Side chains at the interface of a minibinder and dTTP/UTP pyrophosphatase

The surface that this binder covers on dTTP/UTP pyrophosphatase is made largely of loops, with parts of helices and a strand alongside. It offers nonpolar patches, exposed backbone, and both acidic and basic side chains. An 86-residue minibinder meets it mainly through two strands and its first and third helices.

Target sequence: MIEMYRQDFDSIEIILASNSPRRKQFFKEAGIPFTVKTFEVDEIFDPKLKGAAISNYLVKLKAAPFQDRIQHNQIVVTADTIVWGDEQYLGKPKTKADAKQMLRLLSGKEHQVITSVAFTQKDQQQLIHETSSVTFKKLSDQEIEFYVNEFEPMDKAGAYGIQEWIGTIGIERIEGSYTNIVGLPMAQVLQCLVNLTSN

Starting binder: SLWLFLVIYKGKDYSVFMTEEQYEELKKLVKKHYKKYEKGKYSAKAFAKDFKELLPEYKEDPEYTDDVIDEFFKVLIGVFAPELRQ

Structure prediction before any mutation:
């Protein structure tokens, strides 16, 4: 285990409230001592919410079941990642046809990937979000068809995973944190955790 | 819902799931062995025995060797650091 930050976290127990394999991997790779605990919540939000307001709401919703359970030396970390393109929320596609249409919408354009993170303690909560911009080249119909059929990105917001083939062949530009696009703005997350433990 | 602990040992991922009751008992178990560790009396075999009695789901798994469980101890003293200072 990477030991660089071990002493910074001697005063807290960190609980990652996410089942995401990529978020767990980021905490492991950073050497953050943590355990995982989640509660199921209905991720329903006001359809009038836009951009970061959506993910900000959802991370608070995910943290709510912990409010009666958090002990004084614990921090609960919740996260939510969305794709925001053409002034709209792009969720998980319901069909392969939806997935192809989302990719056509994103093709040749810049879109945003927004991740919100809440740090919940017994008596206080901090909330951050980070926005990364991703620009796809103009994707051919053949490239879109191949990706959707071969990789089946049905479990991914915006119908794509940046770590997959489409990220290798189709992305012209990324502005902002790569880890934010994958699932956590790790530079900010680590800094927030260190700051919360420095008292 | 279950608690989950993760370690990497020799490039391989190991995970342990536990109930709320097992999680709370694990804190006590780690504190007991940490007191021995501070006195230079820690035994990985002794910890592994206690660990397997607490988490019988892993008792017969050949991948959860004494060395793997010792790695869990090293991670868990970091996770439970606040409790170990009391």
């Amino acid at each position: 285990m990477i030991e660089m930050y071990r002493q910074d976290f001697d005063s807290i127990e960190i609980i990652l409230a996410s089942n995401s394999p990529r978020r767990k991997q980021f905490f492991k790779e950073a050497g953050i001592p943590f355990t995982v605990k989640t509660f199921e919540v209905d991720e329903i939000f006001d359809p009038k919410l836009k951009g970061a307001a959506i993910s900000n709401y959802l991370v608070k919703l995910k943290a709510a079941p912990f409010q009666d359970r958090i002990q004084h030396n614990q921090i609960v970390v919740t996260a939510d990642t969305i794709v925001w393109g053409d002034e709209q929320y792009l969720g998980k596609p319901k069909t392969k046809a939806d997935a192809k249409q989302m990719l056509r919408l994103l093709s040749g354009k810049e879109h945003q990937v927004i991740t919100s993170v809440a740090f919940t303690q017994k008596d206080q909560q901090q909330l951050i979000h980070e926005t990364s911009s991703v620009t796809f080249k103009k994707l051919s119909d053949q490239e879109i068809e191949f990706y959707v059929n071969e990789f089946e990105p049905m479990d991914k917001a915006g119908a794509y995973g940046i770590q997959e083939w489409i990220g290798t062949i189709g992305i012209e530009r990324i502005e902002g944190s790569y880890t934010n696009i994958v699932g956590l703005p790790m530079a900010q997350v680590l800094q927030c955790l260190v700051n919360l433990t420095s008292n | 819902s279950l608690w989950l602990f993760l370690v990497i040992y020799k490039g391989k991922d190991y995970s342990v799931f536990m109930t709320e009751e097992q999680y709370e008992e694990l804190k006590k178990l780690v504190k007991k062995h940490y007191k021995k560790y501070e006195k230079g009396k820690y035994s990985a075999k002794a910890f592994a025995k206690d660990f397997k009695e607490l988490l019988p789901e892993y008792k017969e798994d050949p991948e959860y060797t004494d060395d793997v469980i010792d790695e869990f101890f090293k991670v868990l003293i970091g996770v439970f650091a606040p409790e170990l200072r009391q």

Every structure and every change in binding here comes from computation, not measurement. Each trial mutates the reference, meaning the best design so far, and is compared with it. Mutations always refer to the binder and are carried forward only where stated.

1. What happens when p.Glu24Asn removes a negative charge from the first helix? Result: The variant ranks about level with the reference. Glu24 only grazes target Gln71, and the shorter, neutral asparagine has no lasting contact. Elsewhere, binder Pro82 gains contact with target Glu13. The acid at position 24 appears to contribute little.

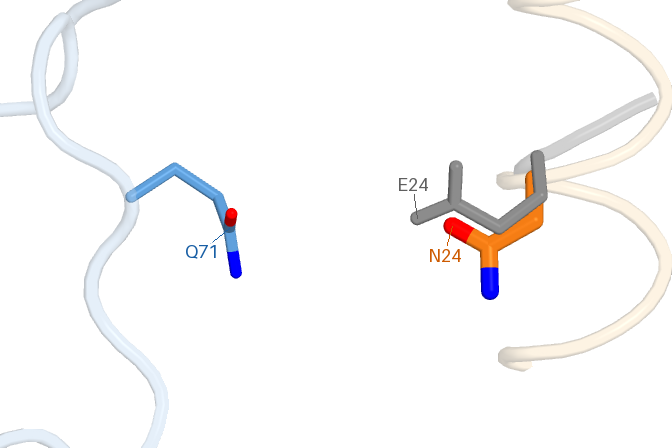
The p.Glu24Asn site near target Gln71, with the old side chain gray, the new one orange and the target blue. In every panel, a dashed line is a polar contact in that particular model; the description keeps to bonds found in a majority of the models.

2. Does a smaller side chain in the third helix, p.Glu71Ser, make a difference? Result: It is predicted to weaken binding. Glu71 merely brushes target Met1, yet the serine variant cannot be placed reliably on the target. So faint a contact does not explain the loss, though serine's lower helix propensity might contribute.

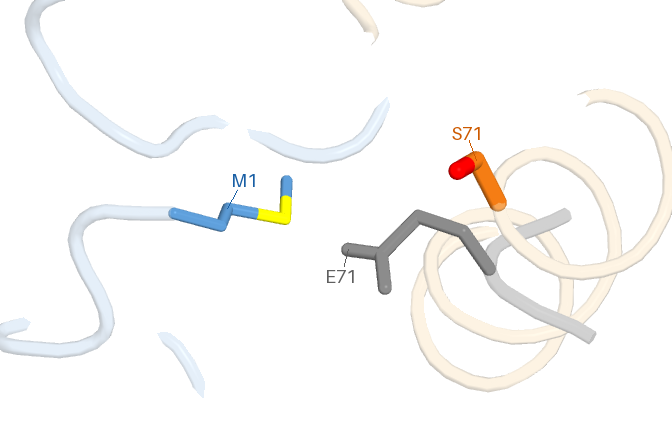
The p.Glu71Ser site with target Met1.

3. Farther along that helix, what does p.Pro82Ile do? Result: The design ranks lower. Pro82 nestles against target Ser11, Ile12 and Asn73, whereas isoleucine leaves the binding arrangement uncertain. A side chain that branches next to the backbone may fit these loops less well than proline's compact ring.

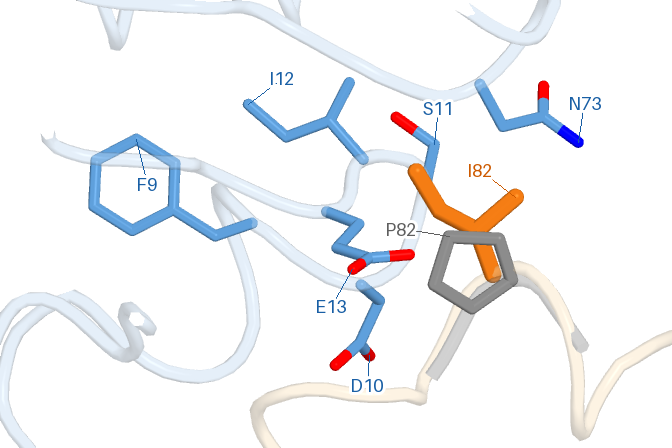
The p.Pro82Ile variant overlaid on the reference pose, near target Asp10, Ser11, Ile12 and Asn73.

4. How does the first strand respond to an added hydroxyl, p.Phe5Tyr? Result: The predicted effect is negative. Phe5 rests against target Thr35, and the tyrosine variant yields no dependable model of the complex. Perhaps the hydroxyl lacks room or a hydrogen-bond partner, but there are no new contacts to confirm this.

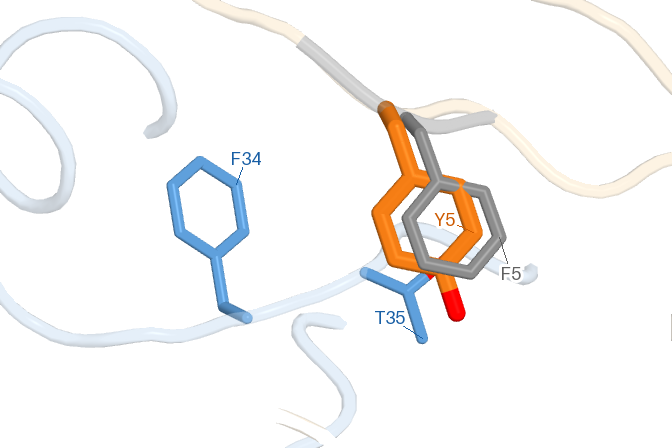
The p.Phe5Tyr variant overlaid on the reference pose, beside target Phe34 and Thr35.

5. What about valine in place of the third helix's proline, p.Pro82Val? Result: This is expected to be a weaker binder. Proline's fit against target Ser11, Ile12 and Asn73 again gives way to an uncertain placement. Valine is smaller than isoleucine but also branches at the beta carbon, suggesting a problem of shape.

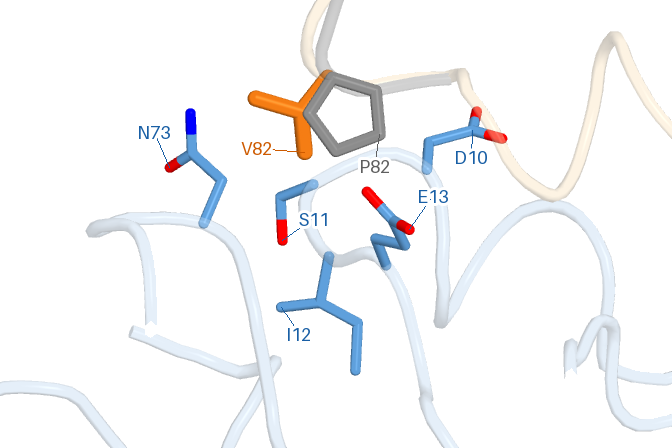
The p.Pro82Val variant overlaid on the reference pose, near target Ser11, Ile12 and Asn73.

6. What follows when p.Leu4Glu puts a charge on the first strand? Result: The variant ranks far higher and becomes the reference. Leu4 lies against target Val36 and hydrogen-bonds through its backbone to Thr35 and Val36. Glu4 keeps the backbone pairing with Val36, gives up the rest, and forms a salt bridge with target Lys24. Meanwhile, binder Ser1 trades a hydrogen bond to target Lys37 for one to Thr38, and binder Glu20 loses its bridge to Lys37. Pairing an acid with Lys24 probably outweighs these losses.

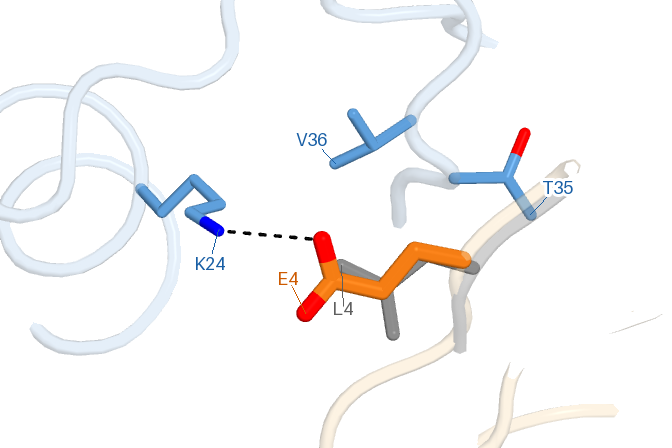
The p.Leu4Glu site with target Lys24, Thr35 and Val36.

7. How do p.Ile77Glu and p.Val79Ile fare together in the third helix? Result: They are predicted to weaken binding. Position 77 goes from skimming target Arg6 to forming a salt bridge with it. Ile79 retains valine's contacts with target Pro33 and Phe34 and adds Thr35. These apparent gains do not explain the outcome, and neither mutation can be blamed alone.

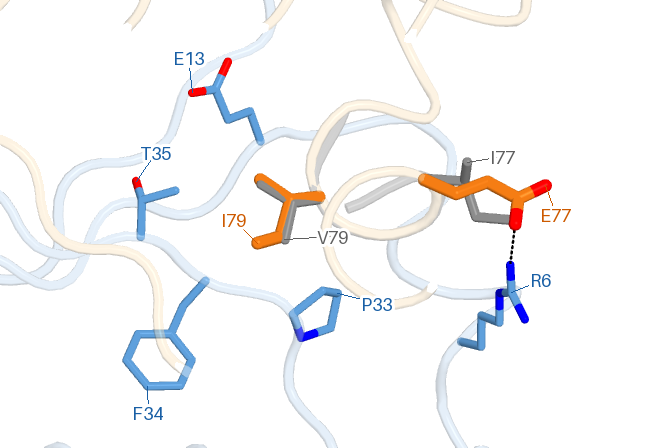
The p.Ile77Glu and p.Val79Ile sites with target Arg6, Pro33, Phe34 and Thr35.

8. What comes of pairing p.Leu2Val in the opening loop with p.Glu20Thr in the first helix? Result: The design ranks far lower. Before and after, position 2 hardly reaches target Val36 and Lys37, and position 20 hardly reaches Lys37. However, binder Ser1 loses its hydrogen bonds to the backbone and side chain of target Thr38. A loosened chain end may be responsible, though the mutations' effects cannot be separated.

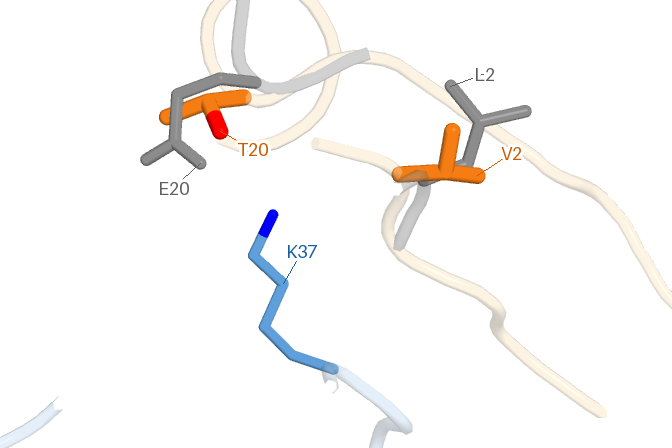
The p.Leu2Val and p.Glu20Thr sites with target Lys37.

9. Suppose that first-helix acid is simply shortened, as in p.Glu20Asp? Result: The predicted effect is positive, and the mutation is carried forward. Where Glu20 only brushes target Lys37, Asp20 forms a salt bridge, although binder Ser1 loses its bond to the side chain of target Thr38. Aspartate plausibly holds the same charge in a better position, with less flexibility to surrender.

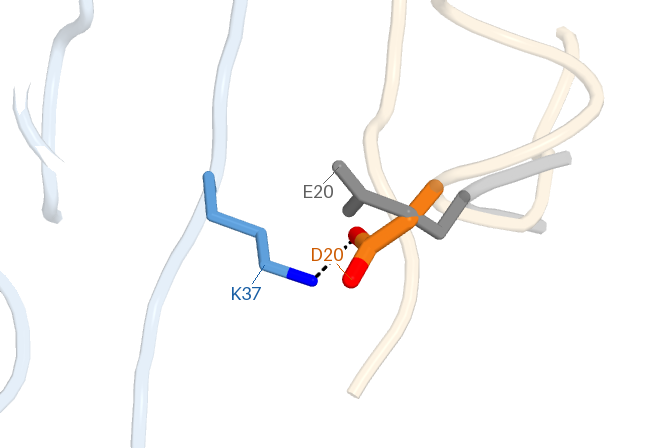
The p.Glu20Asp site with target Lys37.

10. What does a large aromatic residue, p.Pro82Trp, do in the third helix? Result: Predicted binding is essentially unchanged. In this reference, Pro82 touches target Asp10, Ser11, Ile12 and Asn73. Trp82 lies against Ser11, His72 and Asn73, and its backbone hydrogen-bonds to that of Asp10. These contacts may compensate for losing proline, so bulk alone seems an unlikely explanation for the isoleucine and valine results.

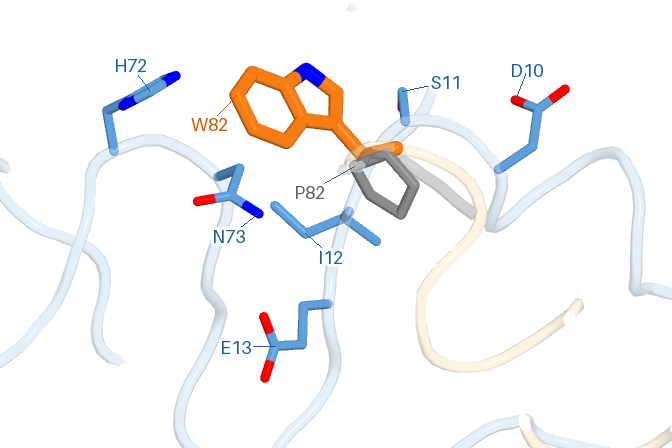
The p.Pro82Trp site with target Asp10, Ser11, His72 and Asn73.

11. Now consider p.Trp3Tyr in the first strand with p.Val79Thr in the third helix: which way does the ranking go? Result: The pair ranks lower. Trp3 spans target Ile15, Thr35 and Lys37, while tyrosine reaches only Lys37. Thr79 keeps target Phe34 but loses Pro33. Binder Phe5 gains contact with Phe34, and binder Phe80 leaves target Glu13. Reduced nonpolar coverage is a likely cause, with each mutation's share unknown.

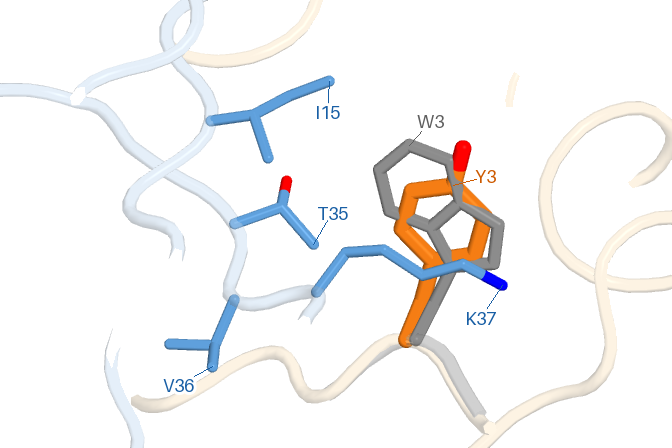
The p.Trp3Tyr site with target Ile15, Thr35, Val36 and Lys37.

12. How does a small polar residue, p.Ile8Ser, suit the first strand? Result: It is predicted to strengthen binding and joins the reference. Ile8 leans on target Lys28, whereas Ser8 hydrogen-bonds to it. Lysine offers both a hydrocarbon stem and a charged tip, and from this position a polar partner for the tip seems preferable.

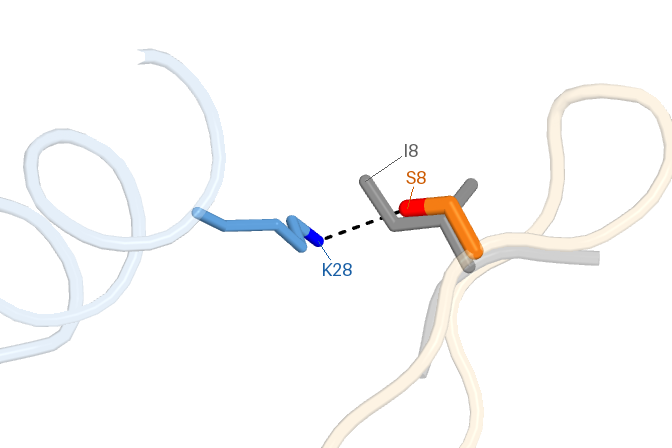
The p.Ile8Ser site with target Lys28.

13. Does an aromatic ring in the opening loop, p.Leu2Phe, alter the picture? Result: The rank stays about the same. Like leucine, phenylalanine makes only glancing contact with target Val36 and Lys37. Extra nonpolar surface presumably offers little where the target does not bury it.

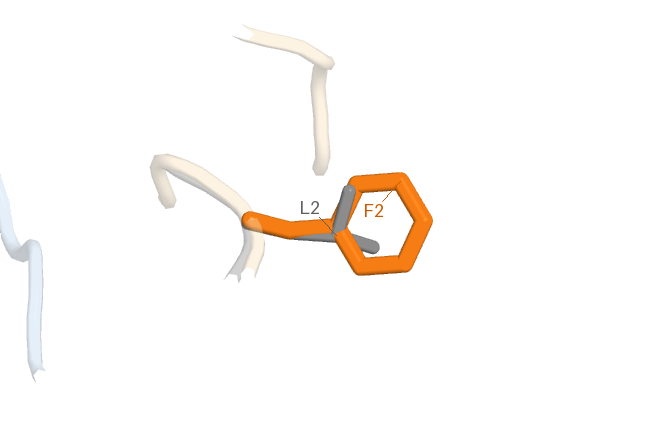
The p.Leu2Phe site, with no target residue near enough to draw.

14. What if p.Leu6Gly removes a first-strand side chain altogether? Result: The predicted effect is roughly neutral. Leu6 touches target Lys24 and Phe34, while glycine has no persistent partner. Binder Tyr23 gains packing against target Glu13, and binder Val79 loses its contact with target Thr35. Leucine's contacts appear either dispensable or offset by these adjustments.

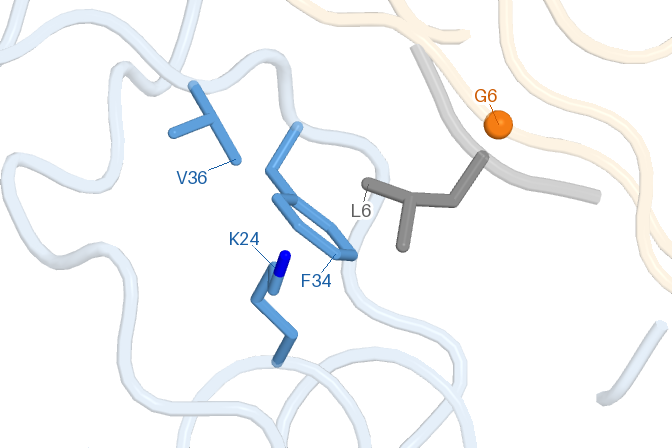
The p.Leu6Gly site with target Lys24, Phe34 and Val36.

15. On the second strand, what is the effect of exchanging acid for hydrocarbon, p.Asp13Leu? Result: The variant is expected to be a weaker binder. Asp13 forms a salt bridge with target Lys28, and leucine can only rest against that lysine. As at position 8, Lys28 seems better served by a polar partner.

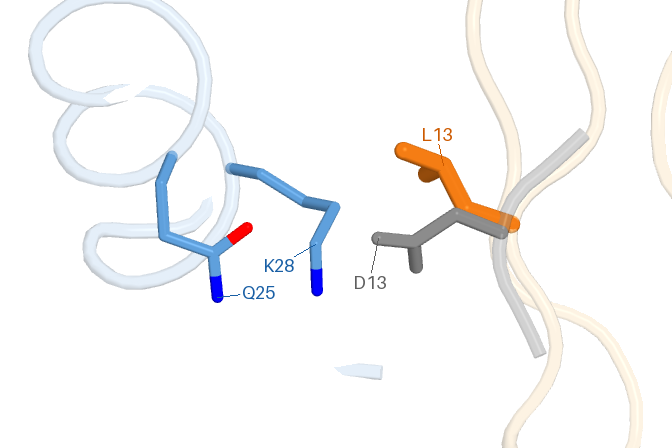
The p.Asp13Leu site with target Gln25 and Lys28.

16. What happens when p.Pro82Trp accompanies p.Arg85Lys at the end of the third helix? Result: The combination ranks alongside the reference. Trp82 again makes a backbone hydrogen bond with target Asp10, retaining Ser11 and Asn73 but not Ile12. Lys85 still touches Asp10 but lacks arginine's salt bridge. The changes may cancel, or each may matter little.

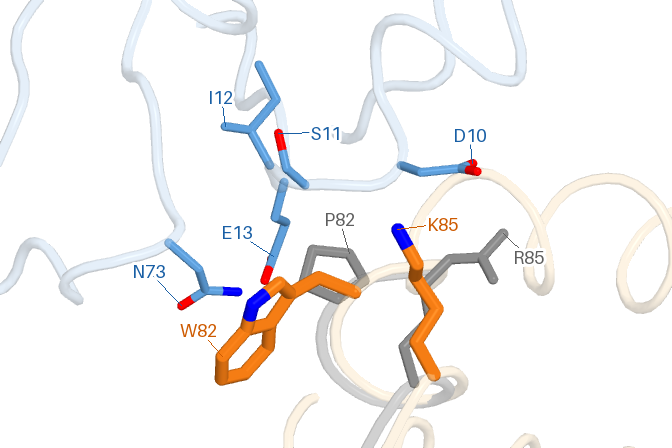
The p.Pro82Trp and p.Arg85Lys sites with target Asp10, Ser11, Ile12 and Asn73.

17. How does the design respond to p.Phe5Val in the first strand plus p.Gly78Trp in the third helix? Result: It ranks higher, and both mutations enter the reference. Gly78 scarcely reaches target Arg6 and Pro33, whereas tryptophan settles against Arg6, Gln7 and Pro33. Val5 retains only a trace of phenylalanine's contact with target Thr35. Binder Leu6 also loses target Lys24 and Phe34, and binder Val79 loses Thr35. The broad indole ring plausibly fills unused space, but neither mutation is tested alone.

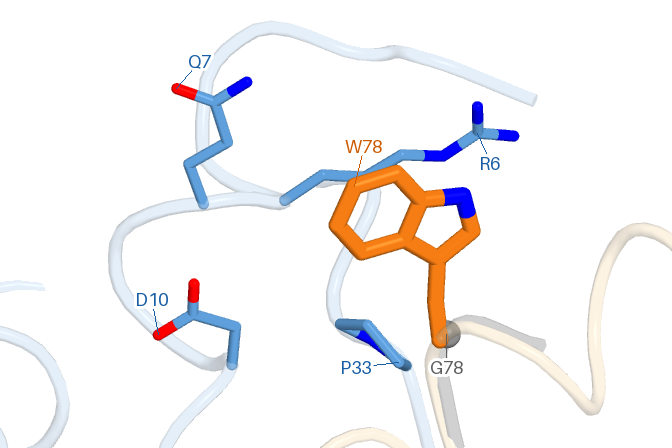
The p.Gly78Trp site with target Arg6, Gln7, Asp10 and Pro33.

18. What does p.Arg85Lys do by itself in the third helix? Result: Binding is predicted to stay much the same. Here lysine preserves both arginine's packing and its salt bridge with target Asp10. Binder Leu6 and Tyr23 gain packing against target Phe34 and Glu13, respectively. Either positive side chain appears adequate, and the reference keeps arginine.

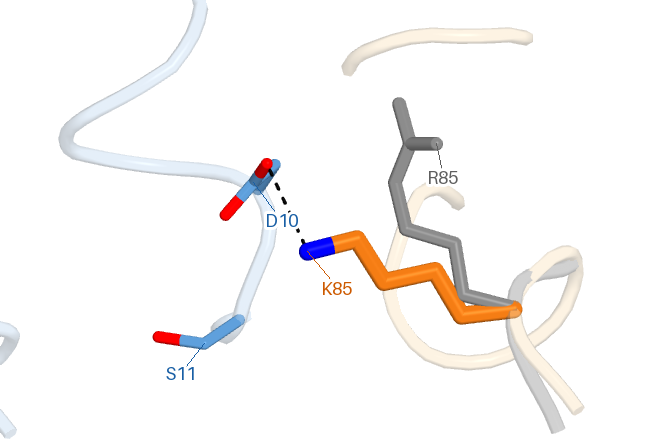
The p.Arg85Lys site with target Asp10 and Ser11.

The best design overall comes from trial 17 and carries p.Leu4Glu, p.Phe5Val, p.Ile8Ser, p.Glu20Asp and p.Gly78Trp. It ranks far higher than the start, and its interface is modelled with confidence.

Final binder: SLWEVLVSYKGKDYSVFMTDEQYEELKKLVKKHYKKYEKGKYSAKAFAKDFKELLPEYKEDPEYTDDVIDEFFKVLIWVFAPELRQ

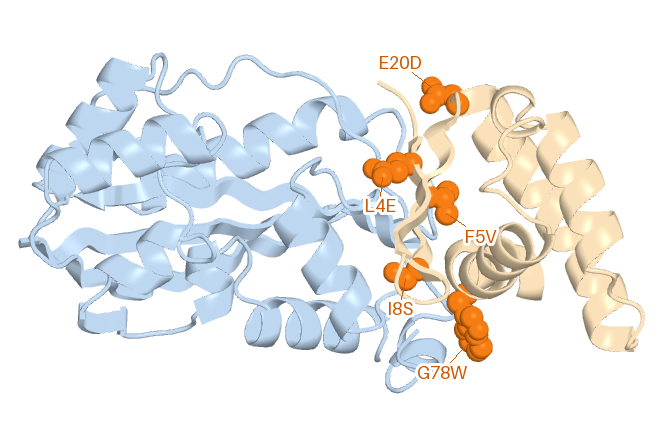
The whole final complex, with the target pale blue, the binder pale orange and side chains that differ from the start as orange spheres.

What, then, does this target want from a binder? The predictions favor polar partners for its lysines: binder Glu4 for target Lys24, Ser8 and Asp13 for Lys28, and Asp20 for Lys37. Binder Glu4 also pairs with the backbone of target Val36, while binder Ser1 hydrogen-bonds to target Lys37 and Thr38. The target's acids are matched too, Glu13 by binder Tyr23 and Lys27, and Asp10 by arginine or lysine at position 85.

For packing, the predictions favor binder Trp3 over target Ile15 and Lys37, Val79 against Pro33 and Phe34, and Trp78, accompanied by Val5, against Arg6, Gln7 and Pro33. All these preferences rest on paired mutations. Binder position 82 accepts proline or tryptophan, and positions 2, 6 and 24 tolerate the single changes tried.

The predictions argue against beta-branched residues at binder position 82, leucine at 13, tyrosine at 5 and serine at 71. They also disfavor Val2 with Thr20, Tyr3 with Thr79, and Glu77 with Ile79, a pair which shows that added contacts alone do not guarantee stronger predicted binding.